Substitutions in a minibinder for a single-stranded DNA-binding protein

The target is a single-stranded DNA-binding protein from Bacteroidota: MNIIGRLTKDASLHTLGNGRQVVNFSIAVSEQYHGKEGQSIQRTEYFDCAYWISPGVAAILTKGALVELTGFVSARAWVRKDGEAVAGLKFHTSRIKLHQGGKKQQAALDTARHPATADINSQEDLPF

The starting minibinder is: GGGEEEEELSPEDRAMIMEELYDAMEIYERARRRGMYRMAREFWRQIRVLLEMLGRAYPLPDEVWEFLEAQ

The two are predicted to dock like this:
């Protein structure tokens, strides 16, 4: 399953006690459609994403970056400490493709001859 | 001991990794059952990474051992 959206803020790195890191980020996926009365309606869905395979990707995951994510979506609901029920969409990210950099990265890319599409997935030692 | 030491995971980090591990295991099995072998391989890679993050200091639950043995 693939989704395409823009980062709502710079990705964060969470450093574990053993020095390993996970990349956490949120993307906004927007679509526009017409209502029954012909008005333009925009719906935005937010996905909470985590990427465990390569923490170095956080450097290119900046606010506003346009990314394509490969993985699996799940809906999660839980009850917070105050008793409030909360629901959200979680995207289990297995691959990331950068289509367009964020504000800081966009300014750097504007000085380059062309932007590059990044494929940052690699793996060895698979069972099949 | 020598001069080599691996830092321990906090209980919070361990719980987070375990939750992600169970999720990845479910996704992997669902993908394999549906013939989505590319996705299954990608989530197997994620399972391996999560197990490496846990290290050898933490005993794995029986469900995880049974899953690994079935592969």
């Amino acid at each position: 399953m693939n989704i395409i959206g823009r980062l709502t803020k710079d990705a964060s790195l969470h450093t574990l006690g053993n020095g390993r890191q996970v990349v956490n980020f949120s993307i906004a996926v927007s679509e526009q459609y017409h209502g029954k009365e012909g008005q333009s309606i925009q719906r935005t869905e937010y996905f909470d994403c985590a990427y465990w395979i390569s923490p170095g990707v956080a450097a290119i995951l900046t606010k506003g970056a346009l990314v394509e994510l490969t993985g699996f979506v799940s809906a999660r609901a839980w009850v917070r400490k105050d008793g409030e029920a909360v629901a959200g969409l979680k995207f289990h990210t297995s691959r990331i493709k950068l289509h367009q950099g964020g504000k800081k990265q966009q300014a750097a890319l504007d000085t380059a001859r062309h932007p590059a599409t990044a494929d940052i997935n690699s793996q060895e030692d698979l069972p099949f | 001991g020598g001069g080599e030491e691996e830092e321990e995971l906090s209980p919070e980090d361990r719980a987070m990794i375990m939750e992600e591990l169970y999720d990845a295991m479910e996704i992997y099995e669902r993908a394999r059952r549906r013939g989505m072998y590319r996705m299954a391989r990608e989530f197997w890679r994620q399972i391996r990474v999560l197990l490496e993050m846990l290290g050898r200091a933490y005993p794995l639950p029986d469900e995880v051992w049974e899953f690994l043995e079935a592969q």

All structures and binding effects here are computed estimates that would need experiments to confirm them.

What does I17V, in the binder's first helix, do to the starting design?

Result: It ranks about the same. Valine is a carbon shorter than isoleucine but still rests against the target's W52, so either branched hydrophobic side chain seems to serve. The starting design remains the incumbent, the best so far and the basis for the next design.

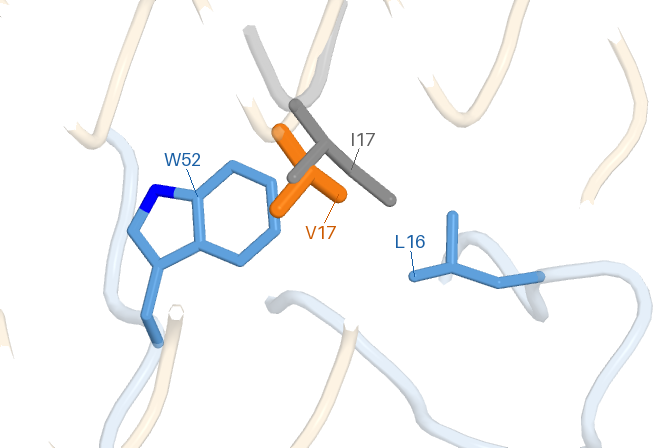
I17V beside target L16 and W52, with the old side chain in gray, the new one in orange and the target's residues in blue. These views use one predicted model apiece and draw its polar contacts as dashes; the text follows the consensus of the predictions, so the two can differ.

How does Y37H, in the binder's second helix, compare?

Result: The predicted effect is neutral, and the incumbent stays. The tyrosine only grazes target F128, and the histidine has no lasting contact with the target, so there was probably little to lose.

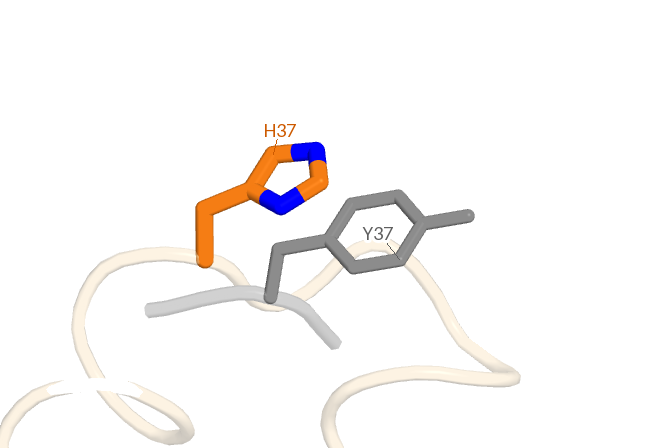
Y37H, with no target residue near enough to be drawn.

What happens with D13N/F43W, one substitution in each helix?

Result: This design is far inferior by the score and is dropped. In the incumbent, D13 hydrogen-bonds to target H14 and touches L16, while F43 lies against target G71, F72, H92 and S94. Asparagine removes the charge from the first site, and tryptophan may be too bulky for the second. The variant has no reliable modelled pose, and either substitution could be responsible.

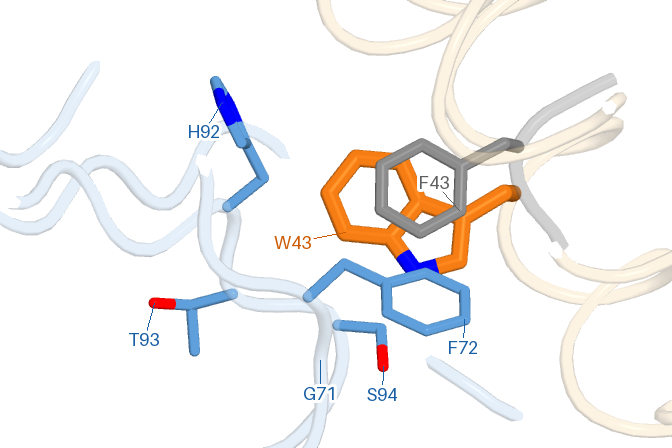
F43W with target G71, F72, H92, T93 and S94.

Does E52A, in the second helix, make a difference?

Result: It scores level with the incumbent and is not kept. Both glutamate and alanine make only glancing contact with target R20. Elsewhere, binder E19 gains a salt bridge to target R76 while binder D23 loses one to target K90, with no evident net effect.

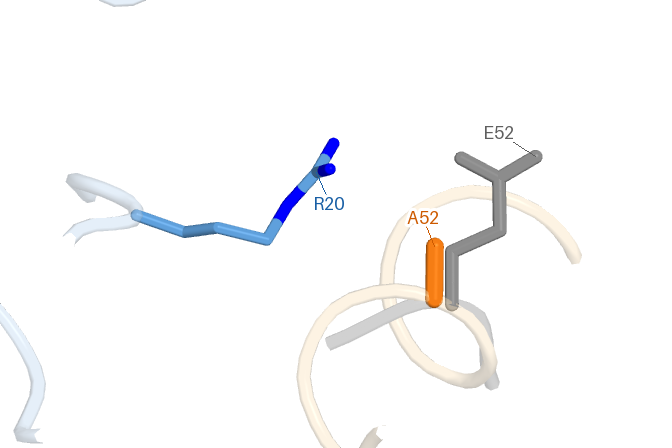
E52A beside target R20.

How does the binder respond to V49F/M53K, a turn apart in the second helix?

Result: The pair is predicted to diminish binding sharply and is discarded. The incumbent's V49 and M53 both sit against target W52, and M53 also reaches target L16 and R20. A phenylalanine might crowd the tryptophan, and a lysine would bring positive charge to a largely hydrophobic patch beside an arginine. Both explanations are guesses, since the variant's position on the target is uncertain.

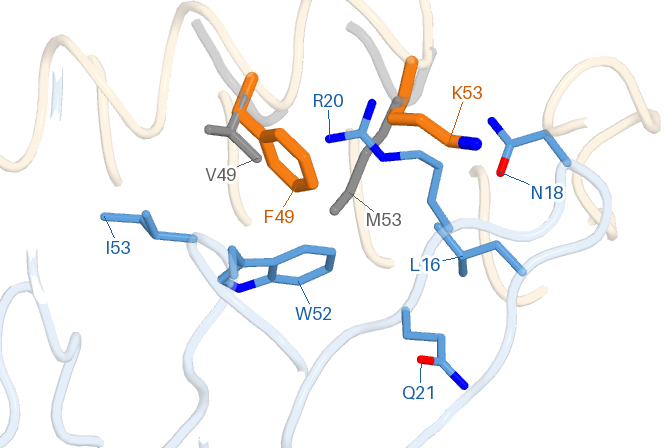
M53K and V49F laid onto the earlier design's pose, near target L16, N18, R20, Q21, W52 and I53.

What about L9Y/D13N/I27K, spanning the first helix and the loop before it?

Result: It ranks much worse, leaving the incumbent in place. Binder L9 normally touches target L16, D13 bonds to target H14, and I27 leans on the rings of target F72 and H92. The design thus enlarges one hydrophobic side chain, puts a charge on another and neutralizes the aspartate. No dependable pose emerges to show which matters most.

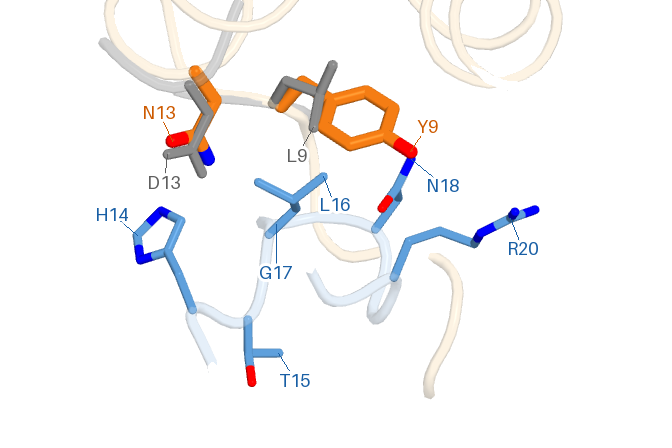
D13N and L9Y laid onto the earlier design's pose, near target H14, L16, G17 and N18.

Where does R45N/Q46F, at neighboring positions in the second helix, rank?

Result: It scores below the incumbent and is set aside. Binder R45 lies against target I53 and hydrogen-bonds to the backbone of target S122, a reach that asparagine may be too short to match. Q46 merely brushes target W52 and T93. The variant cannot be placed with confidence, so what the phenylalanine does there is unclear.

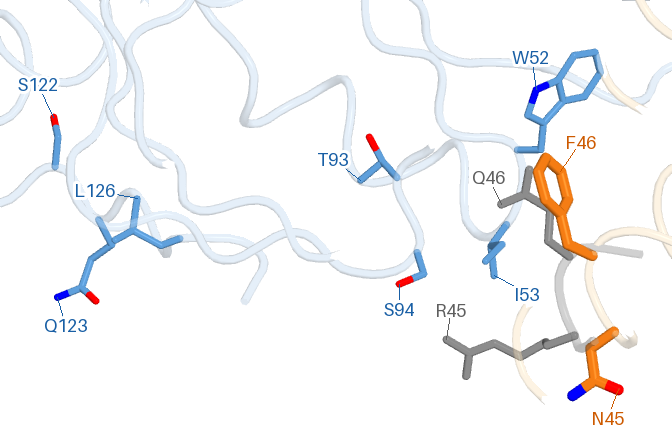
R45N and Q46F among target W52, I53, T93, S94 and S122.

What is the effect of A40G/F43L/R45H, all in the second helix?

Result: The predicted effect is negative, and the incumbent holds. A40 hardly meets target F128, but glycine tends to loosen a helix. Leucine lacks the flat ring that F43 presents to target F72 and H92, and histidine is shorter than the arginine that reaches target S122. With no trustworthy pose, any of these could contribute.

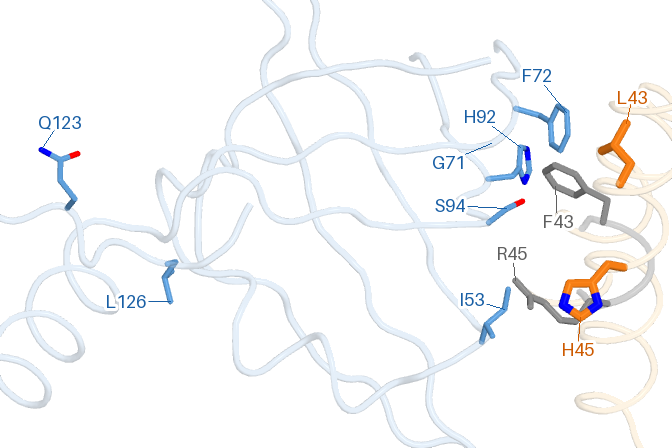
F43L and R45H near target I53, G71, F72, H92 and S94.

How does M53F, toward the end of the second helix, fare?

Result: It is predicted to boost binding and becomes the incumbent. Phenylalanine keeps methionine's contacts with target L16, R20 and W52, preserves the backbone hydrogen bond to target N18, and adds contact with target Q21. A broad, rigid ring plausibly fills this patch better than a flexible chain. Binder E19 also gains a salt bridge as D23 loses one, but the same exchange accompanied E52A without benefit, which points to the ring's packing.

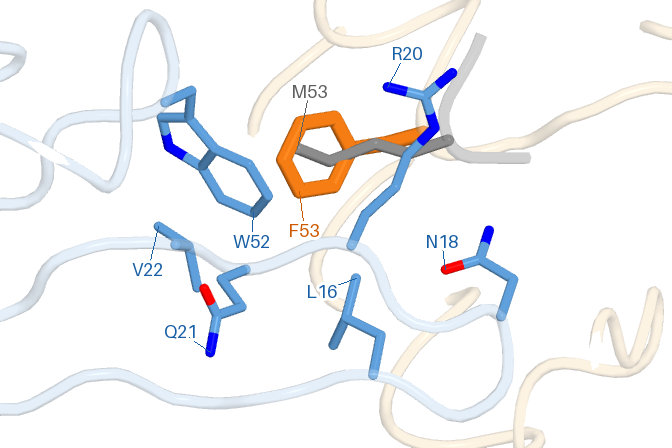
M53F with target L16, N18, R20, Q21 and W52.

What does D13I, in the first helix, do on this background?

Result: The design falls far below the incumbent and is not carried forward. Isoleucine cannot make the aspartate's side-chain hydrogen bond to target H14, and the complex no longer has a convincing pose. This lone substitution shows that the prediction is sensitive to position 13. Both designs containing D13N also ranked much worse, so the carboxylate itself may matter, although they carried other substitutions.

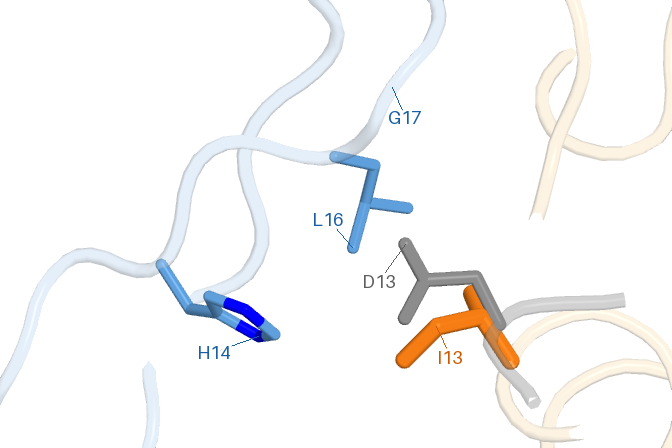
D13I near target H14, L16 and G17.

What follows from L9F/F43L, which exchanges leucine and phenylalanine between the loop and the second helix?

Result: It is markedly inferior by the score, so the incumbent stands. F9 retains leucine's contacts with target L16 and N18 and adds G17. L43, however, touches only target F72, giving up G71, H92 and S94. Nearby, binder I27 loses target H92, R30 loses target F72, and E42 no longer rests on target S94. This suggests that the ring at position 43 seats the surrounding region, though F43L is never tested alone.

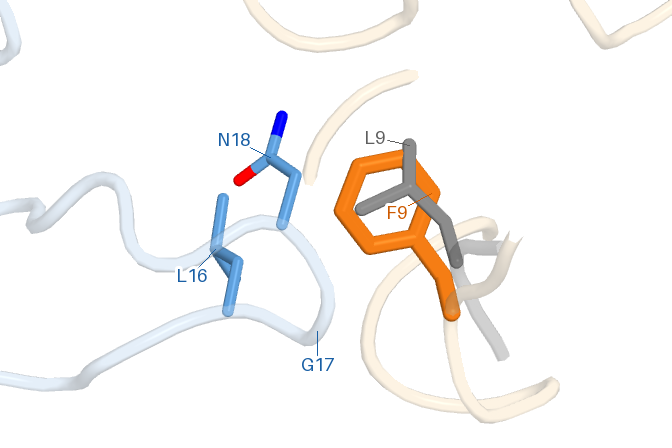
L9F with target L16, G17 and N18.

How does E6H/E42D, in the opening loop and the second helix, compare?

Result: This design ranks better, and both substitutions join M53F in the new incumbent. Position 6 has no persistent target contact before or after. At position 42, the shorter aspartate keeps the salt bridge to target R95 and still touches target S94, but loses the hydrogen bond to S94 and the packing against R95. These contacts do not explain the gain, and neither substitution can be credited alone.

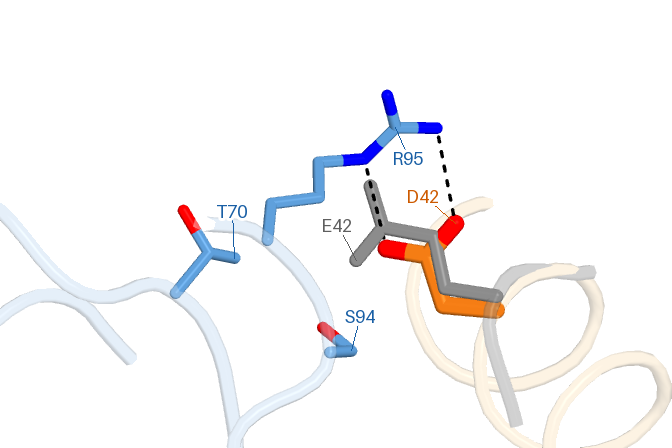
E42D near target T70, S94 and R95.

What comes of L9D/D23E/R45Q, spread over the loop and both helices?

Result: The predicted effect is strongly negative, and none of the three is kept. D9 trades leucine's packing against target L16 and N18 for hydrogen bonds to the backbone of G17 and N18. E23 still touches target H92, and adds a hydrogen bond to it and a salt bridge to target R76. Q45 stays on target I53 and removes a like-charge encounter with target R95, but loses the hydrogen bond that R45 now makes to the target's S94 backbone. The new polar contacts may not repay the lost packing and the cost of stripping water from charged groups.

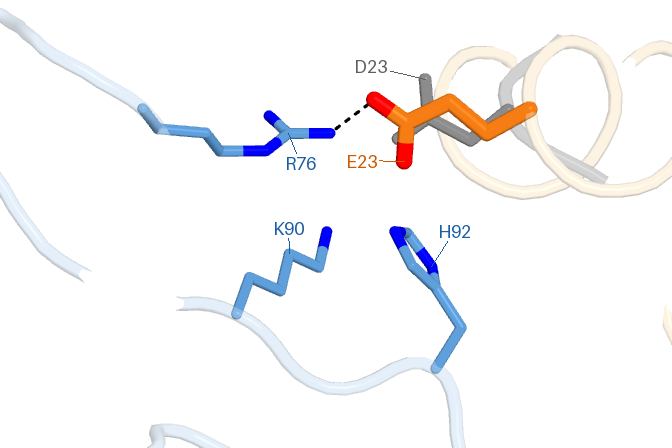
D23E with target R76, K90 and H92.

How does E20M/D42E/L50G, which alters both helices, score?

Result: It ranks far worse, and the incumbent is unchanged. M20 stays against target W52 but lacks glutamate's salt bridge to target K90 and hydrogen bond to target H92. E42 regains its hydrogen bond to target S94, while G50 loses leucine's contact with W52 altogether. L50G is a reasonable suspect, as it removes hydrophobic packing and may weaken the helix. Still, it is not isolated, and D42E undoes part of an earlier improvement.

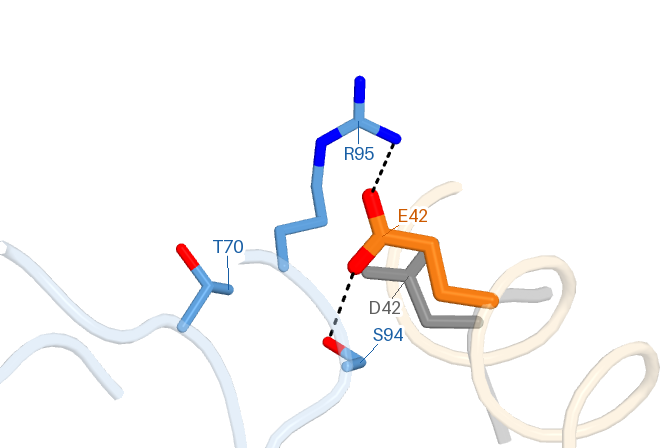
D42E near target T70, S94 and R95.

What happens with E8A/I17V/E20A, in the loop and the first helix?

Result: The design is superior by the score and takes over as the incumbent. A8 gives up only a faint contact with target G17. V17 lets go of target L16 but stays on W52. A20 also stays on W52, while shedding the polar links to target K90 and H92, and binder D42 now packs against target R95.

Those polar links are evidently dispensable here, which makes their loss a weaker explanation for the previous design's result. Removing two glutamates may reduce the cost of burying charge, but the contacts show no clear source for the gain. I17V alone was neutral on the starting design.

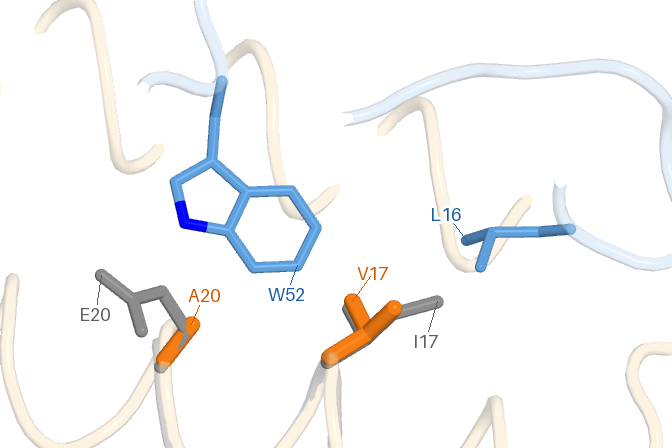
E20A and I17V near target L16 and W52, with the old binder laid onto the new pose.

What does A8G do in the binder's opening loop?

Result: Predicted binding is essentially unchanged, so the incumbent keeps its alanine. A8 has no regular contact with the target and glycine only skims target G17, consistent with a tolerant position at the edge of the interface.

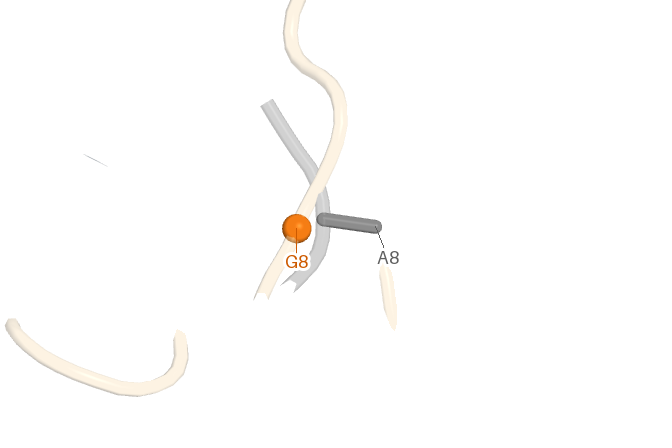
A8G, with the old binder laid onto the new pose and no target residue close enough to be drawn.

The best design overall carries E6H/E8A/I17V/E20A/E42D/M53F. It ranks far better than the start and has a confidently predicted interface.

Its sequence is: GGGEEHEALSPEDRAMVMEALYDAMEIYERARRRGMYRMARDFWRQIRVLLEFLGRAYPLPDEVWEFLEAQ

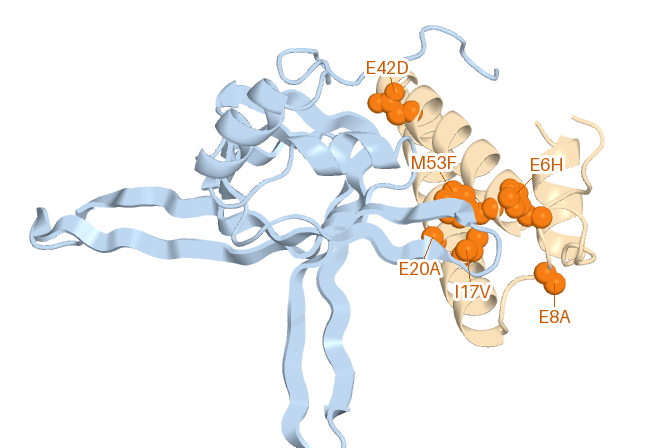
The whole final complex, with the target in pale blue, the binder in pale orange and the side chains that differ from the start as orange spheres.

The predictions favor a hydrophobic cluster around target W52, formed by binder M16, V17, A20, V49, L50 and F53. Small side chains suffice at 17 and 20, while phenylalanine at 53, which also reaches target L16, R20 and Q21, is the only gain traced to a single substitution. Beside this cluster, they favor leucine at 9 against target L16 and aspartate at 13, hydrogen-bonded to target H14 and the G17 backbone.

On the target's strands around F72 and H92, the favored arrangement is isoleucine at binder position 27 and phenylalanine at 43. An acidic residue at 42, aspartate in the best design, meets target S94 and R95, and arginine at 45 spans target I53 and the S94 backbone. Binder positions 8, 37 and 52 tolerate the individual substitutions tried.

The clearest thing to avoid is a hydrophobic replacement for D13. Replacing L9, F43 or R45, putting lysine at 27 or 53, enlarging V49 and putting glycine in the second helix are also disfavored, though only on the evidence of combined substitutions. Extra salt bridges and hydrogen bonds do not ensure a better rank, and the predictions favor designs that keep their hydrophobic packing intact.